Antibody Fv variants against a Bacillus cereus group thioredoxin

A valine in a surface loop was the landmark of the site studied on the target, thiol reductase thioredoxin from the Bacillus cereus group. Nearby lay an acidic helical stretch and a patch of hydrophobic side chains bordered by basic ones.

The target sequence was: MIILLCIAIFIEKKQDRIAEKDYYSNTISFSDLRKNIGDKKEQIVYFYQTSCIHCKKVSPIIVPLAKKLGIDMKVINIENVDSVWDEYNIVGTPTIIHFKDGKEKGRISGENSSREFKKWFAQIKVK

The starting antibody Fv was: VH: QVQLVQSGAEVKKPGASVKVSCKASGYSVDSYQIHWVRQAPGQGLEWMGRINREFDLKKYAPRLQDRVTMTRDTSTSTVYMELSSLRSEDTAVYYCARIRRRDPDSYWGQGTTVTVSS VL: DVVMTQSPLSLPVTLGQPASISCKSSQSVQFWDGDNWLHWFQQRPGQSPRRLIYKASNRDSGVPDRFSGSGSGTDFTLKISRVEAEDVGVYYCMQAMHEPITFGQGTRLEIK

In silico complex, binder last:
Amino acid sequence: MIILLCIAIFIEKKQDRIAEKDYYSNTISFSDLRKNIGDKKEQIVYFYQTSCIHCKKVSPIIVPLAKKLGIDMKVINIENVDSVWDEYNIVGTPTIIHFKDGKEKGRISGENSSREFKKWFAQIKVK
Amino acid sequence: QVQLVQSGAEVKKPGASVKVSCKASGYSVDSYQIHWVRQAPGQGLEWMGRINREFDLKKYAPRLQDRVTMTRDTSTSTVYMELSSLRSEDTAVYYCARIRRRDPDSYWGQGTTVTVSS
Amino acid sequence: DVVMTQSPLSLPVTLGQPASISCKSSQSVQFWDGDNWLHWFQQRPGQSPRRLIYKASNRDSGVPDRFSGSGSGTDFTLKISRVEAEDVGVYYCMQAMHEPITFGQGTRLEIK
């Protein structure tokens, strides 16, 4: 039904705008990320895409969780930025990477439970 | 075309270090990572780690992380892999490789034979 | 670490006949979007490895169409429809879903 499809598209676009406000405001640019890694600064970075269905499920879990744990998790949209996928060896989104001392210390990708994400973030704070 | 040219063969004693170079030549505008892979005589392939060319980001295989160091020199388009505290088990051919994740091409260096013997 | 298991380890083949190599991973190498991060490499005698297939089924540039890859998740196959003399060498599967990146043991293809 064409009318039902149009309503579904409108609802999806409205939900995308709400998610952008709620979960993706703590951005980092590609150039700043490269500079910070080169400067040996610790970075915890969430790589996402606006169209990513799994990101829409994961963002409401990890963004509030990082805030609660006092983790400054930056977000970066990599939709249609093929070079960034190669630069950070991204196999897909969502992906969170921990950078420290010019090294990738670890990553977590895809859909995971709140408990699994909490465990991963706890390992970051100990390192 | 893109070529990865490695430094020459080396013979080392146990306990020493070896540093292998890998220089990119040709016209590649999108070669962002170099992987290091080694192959012991008559054996399969072992991934050692990766380093970015454009900025200093690296990841080492956990088995080797205490002994391996990867560095880069952007002015010469060269990356280096250094393996310390060499053992006879480190005798292998060491390859640098450009492995594209989503695109149809990859490039491997010619290999560098490292022999560790007393 | 993800263990990649190839079979057979030795594969004698008559010229012009098909060949098939199996690769199994101890963990899924498929991402949530359906992509399979499994690559196939060929190493001819005395040469560096060369990638034949990326993401399970995509041929690299210049790879003859007699090579094909298939499979998903944990089970993958490389096929050569008609083996030629130049196909002699060792074939490796490699998973790139998880780090450390790991390879199968290799399958030595020989003409009998």

Residues were numbered sequentially along each chain, not by an antibody scheme. All structures and outcomes came from computational prediction, and none was measured at the bench. Each mutant was built on and compared with the best design so far, called the incumbent.

The first mutant combined heavy p.Arg50Lys and p.Leu57Ile in CDR-H2. Heavy Arg50 had formed a salt bridge with target Glu104 while lying near the like charge of target Arg107, and heavy Leu57 had rested against target Ile37, Tyr88, Phe99 and Lys103. Predicted affinity decreased sharply. The complex could not be placed reliably, so the loss could not be assigned to either the shorter reach of lysine or the branching of isoleucine.

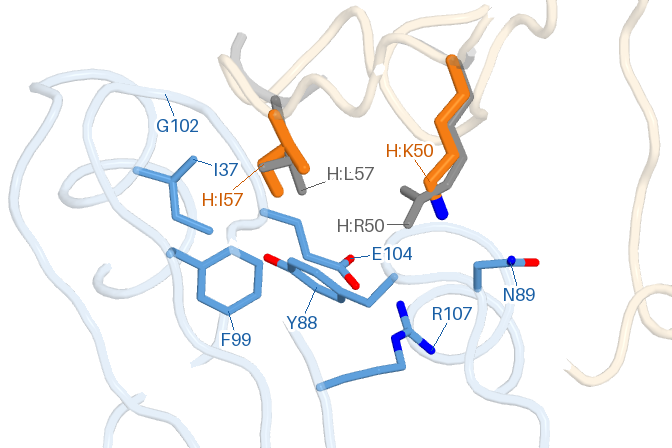
Heavy p.Arg50Lys and p.Leu57Ile are laid onto the earlier pose near target Ile37, Tyr88, Phe99, Glu104 and Arg107, with old side chains gray, new ones orange and target residues blue. Throughout, dashed lines are the polar contacts of just the one model drawn; some don't hold up in repeat predictions, and the text doesn't count them.

Heavy p.Leu57Gln changed only the leucine lying on target Ile37, Tyr88, Phe99 and Lys103. The modelled interaction got much weaker, and no dependable binding geometry emerged. A polar amide probably suited this largely hydrophobic patch poorly.

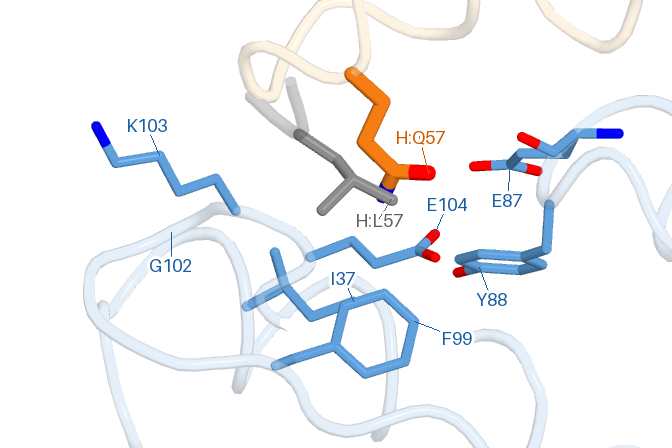
Heavy p.Leu57Gln is shown with target Ile37, Tyr88, Phe99 and Lys103.

Next door, heavy p.Asp56Trp replaced an aspartate that had paired with target Lys40. The predicted effect was strongly negative. The docking became uncertain, which could have reflected the lost negative charge, the bulk of the indole or both.

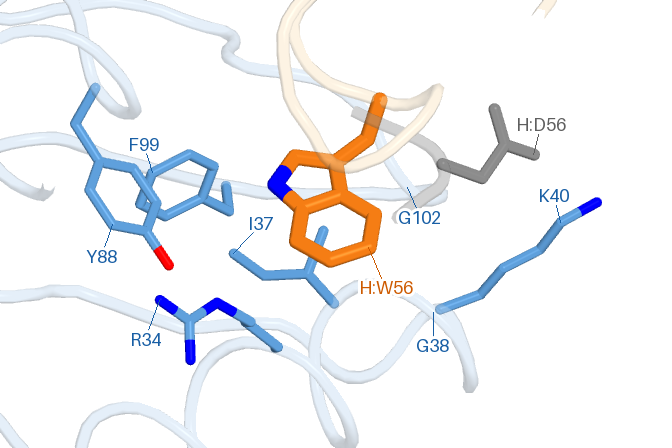
Heavy p.Asp56Trp is shown with target Arg34, Ile37, Gly38 and Lys40.

In CDR-H1, heavy p.Tyr32His and p.Gln33Arg were made together. The tyrosine had no consistent partner, whereas the glutamine had hydrogen-bonded to the backbone of target Glu87. The pair was expected to hurt binding badly, and its contacts could not be read with confidence. Loss of the backbone bond was a plausible cause, although neither mutation was tested alone.

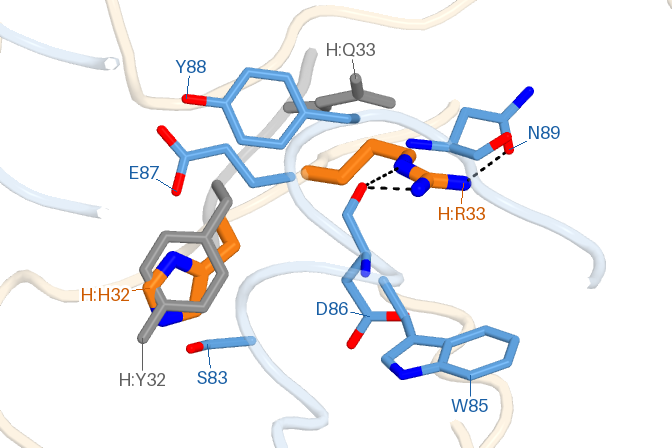
Heavy p.Tyr32His and p.Gln33Arg are shown with target Asp86, Glu87 and Tyr88.

Light p.Phe31Arg, in CDR-L1, removed a ring that had covered target Val91, Gly92, Thr93, Ser109 and Gly110. A large decrease in predicted affinity followed, with no trustworthy pose. These uncharged loop residues presumably offered little to a long, positively charged side chain.

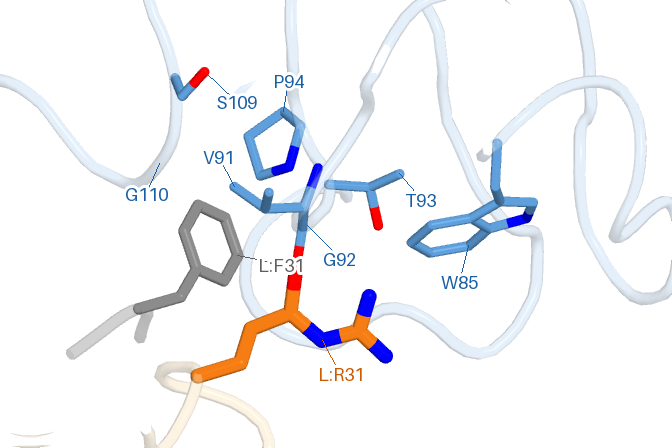
Light p.Phe31Arg is shown with target Val91, Gly92, Thr93 and Ser109.

Heavy p.Arg101Val altered a CDR-H3 residue that had only grazed target Trp85, Asp86, Asn89 and Val91. The modelled interaction got weaker. The valine made a backbone hydrogen bond to target Asp86, but CDR-H2 lost contacts with target Gly102 and Glu104. The short, branched side chain may have shifted how the Fv sat, though the contacts did not settle the cause.

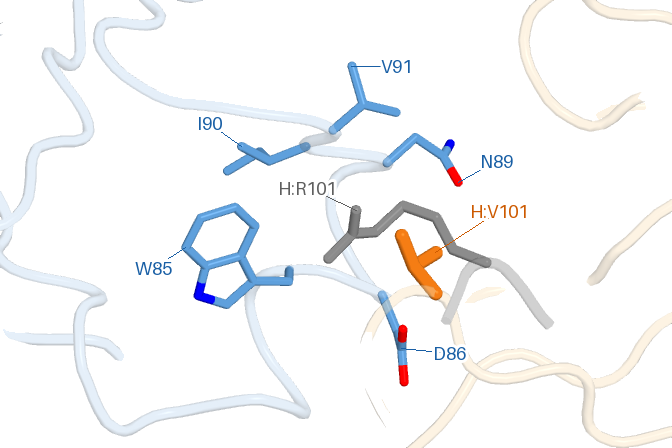
Heavy p.Arg101Val is shown with target Trp85, Asp86, Asn89 and Val91.

Heavy p.Glu54His changed a CDR-H2 glutamate that had no persistent contact with the target. Its predicted effect was strongly negative, and the Fv was no longer placed with confidence. The original contacts did not explain this result.

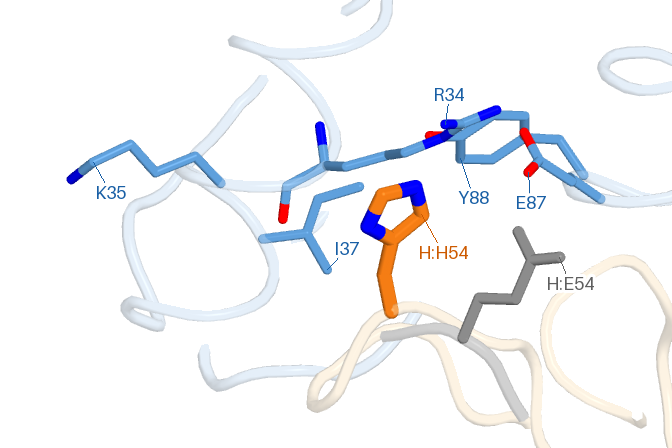
Heavy p.Glu54His is laid onto the earlier pose near target Arg34, Lys35 and Ile37.

Heavy p.Asp56Ala trimmed the salt-bridge partner of target Lys40 to a methyl group. Predicted affinity decreased steeply, again without a reliable complex. Because both a small and a large replacement fared badly, the missing carboxylate seemed a likelier cause than crowding alone.

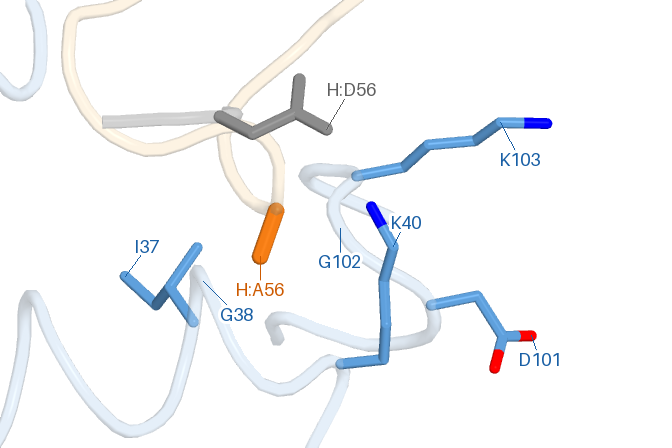
Heavy p.Asp56Ala is laid onto the earlier pose near target Lys40, Gly102 and Lys103.

Heavy p.Phe55Leu replaced a CDR-H2 ring that had lain against target Arg34, Ile37, Glu87 and Tyr88. The modelled interaction got stronger, and this mutant became the incumbent. Leucine retained the contacts with target Arg34 and Ile37. Elsewhere, light Trp37 gained a hydrogen bond to the backbone of target Val91, while CDR-H2 gave up contacts including the bridge from heavy Arg50 to target Glu104. A smaller hydrophobic residue may have let the Fv settle more favorably toward the valine loop.

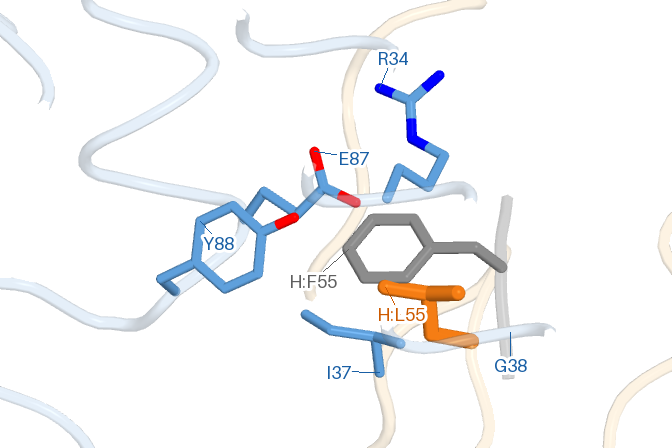
Heavy p.Phe55Leu is shown with target Arg34, Ile37, Glu87 and Tyr88.

On that background, light p.Asp33Glu lengthened a CDR-L1 side chain that had just brushed target His54, Val91 and Gly92. The mutation was expected to help and was carried forward. The glutamate hydrogen-bonded to target His54, probably because its extra methylene brought the carboxylate within reach. Light Trp37 also gained packing with target Trp85, although light Glu99 lost its bond to target Asn89.

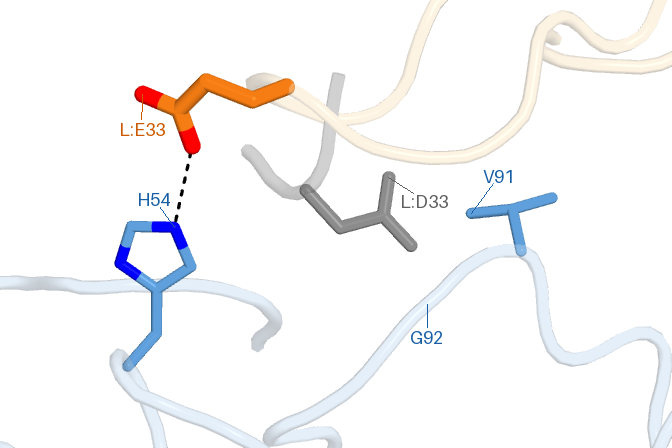
Light p.Asp33Glu is shown with target His54, Val91 and Gly92.

Heavy p.Asn52Ser and p.Asp56Ser were then combined in CDR-H2. In the incumbent, the asparagine hydrogen-bonded to target Glu87, and the aspartate now paired with target Lys103. Predicted affinity decreased, and the pair was dropped. Heavy Ser52 scarcely reached target Glu87, and heavy Ser56 had no steady partner. Serine was probably too short to preserve these polar links, but the share of each mutation was unresolved.

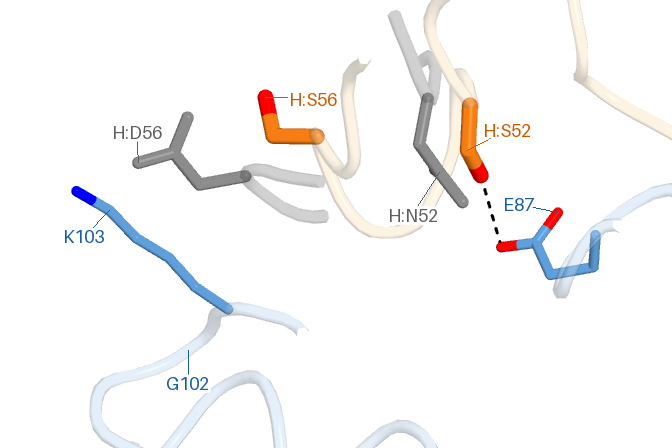
Heavy p.Asn52Ser and p.Asp56Ser are shown with target Glu87, Gly102 and Lys103.

Another mutant joined heavy p.Tyr32Asp to light p.Ile101Trp in CDR-L3. The tyrosine had by now come to rest on target Phe30, Arg34 and Glu87, while the isoleucine made no regular contact. The predicted effect was positive, and both mutations entered the incumbent. The new residues made only glancing contacts, heavy Asp32 with target Asp86 and light Trp101 with target Asn89. However, heavy Arg100 gained a salt bridge to target Asp86, and heavy Arg101 gained hydrogen bonds to target Asp86 and Asn89. The benefit may therefore have been indirect, through the seating of CDR-H3, and neither mutation could be credited alone.

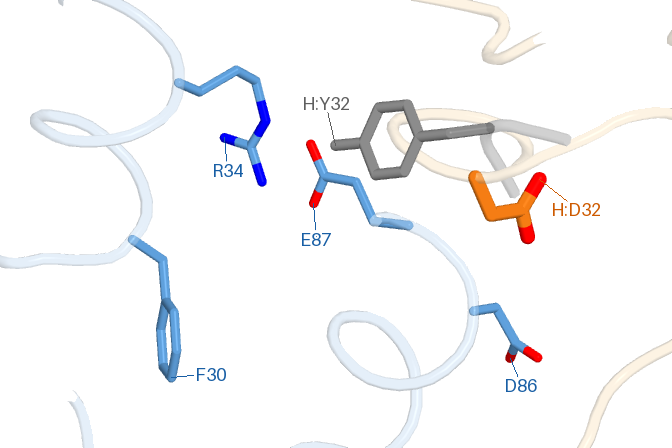
Heavy p.Tyr32Asp is shown with target Phe30, Arg34, Asp86 and Glu87.

Heavy p.Glu54Tyr replaced a glutamate that now lightly touched target Arg34. Predicted affinity was essentially unchanged, so the incumbent stayed. The tyrosine lay against that arginine without evident benefit. Negative charge was apparently dispensable here, at least on this background, and the earlier histidine result remained unexplained.

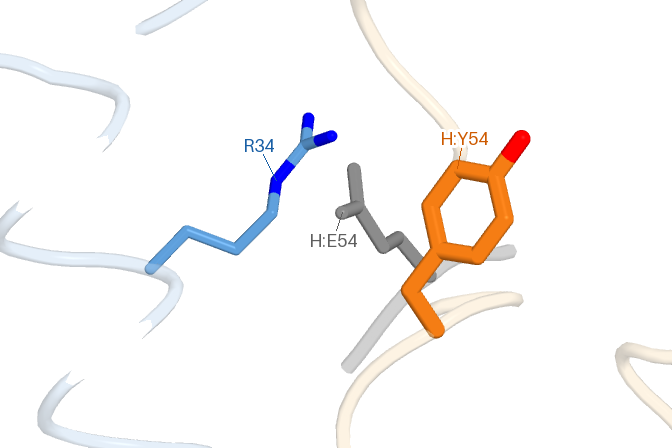
Heavy p.Glu54Tyr is shown with target Arg34.

Light p.Phe31Asn exchanged the ring over target Val91, Gly92, Thr93 and Ser109 for a small amide. The modelled interaction held about level, and the mutation was not kept. The asparagine hydrogen-bonded to the backbone of target Val91 and light Trp32 gained packing against that valine, while light Glu33 lost its bond to target His54. Gains and losses may have balanced, suggesting that the earlier arginine had suffered from its charge or length more than from the missing ring.

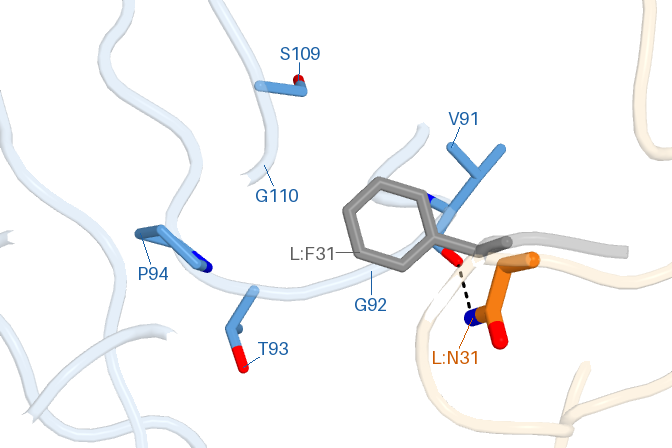
Light p.Phe31Asn is shown with target Val91, Gly92, Thr93 and Ser109.

The best design overall carried heavy p.Tyr32Asp and p.Phe55Leu with light p.Asp33Glu and p.Ile101Trp. Its modelled interaction was much stronger than that of the start, and its interface was predicted with confidence.

Its sequence was: VH: QVQLVQSGAEVKKPGASVKVSCKASGYSVDSDQIHWVRQAPGQGLEWMGRINRELDLKKYAPRLQDRVTMTRDTSTSTVYMELSSLRSEDTAVYYCARIRRRDPDSYWGQGTTVTVSS VL: DVVMTQSPLSLPVTLGQPASISCKSSQSVQFWEGDNWLHWFQQRPGQSPRRLIYKASNRDSGVPDRFSGSGSGTDFTLKISRVEAEDVGVYYCMQAMHEPWTFGQGTRLEIK

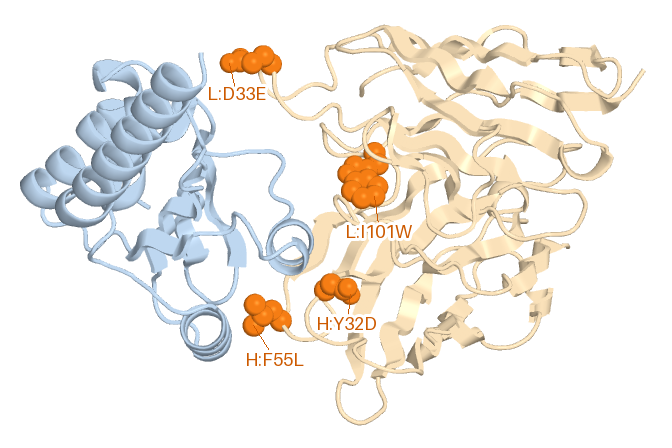
The whole final complex is shown with the target pale blue, the binder pale orange and side chains that differ from the start as orange spheres.

Taken together, the predictions favored moderately sized hydrophobic residues in CDR-H2, with heavy Leu55 against target Arg34 and Ile37 and heavy Leu57 against target Tyr88, Phe99 and Lys103. Between them, they favored the acidic heavy Asp56 within reach of a target lysine. The stretch from target Asp82 to Asn89 was best met by positive charges and hydrogen-bond donors, supplied by heavy Arg100, Arg101 and Arg102 and by the amides of heavy Gln33 and Asn52, though only Arg101 was varied alone. Heavy Asp32 and light Trp101 were favored as a pair.

Around target Val91, the predictions favored uncharged partners: light Trp37 and Met97, which were never varied, and either phenylalanine or asparagine at light position 31. Glutamate at light position 33 was preferred for reaching target His54. The changes to avoid were glutamine at heavy position 57, loss of the carboxylate at heavy 56, histidine at heavy 54, valine at heavy 101 and arginine at light 31, along with the heavy pairs p.Arg50Lys with p.Leu57Ile and p.Tyr32His with p.Gln33Arg.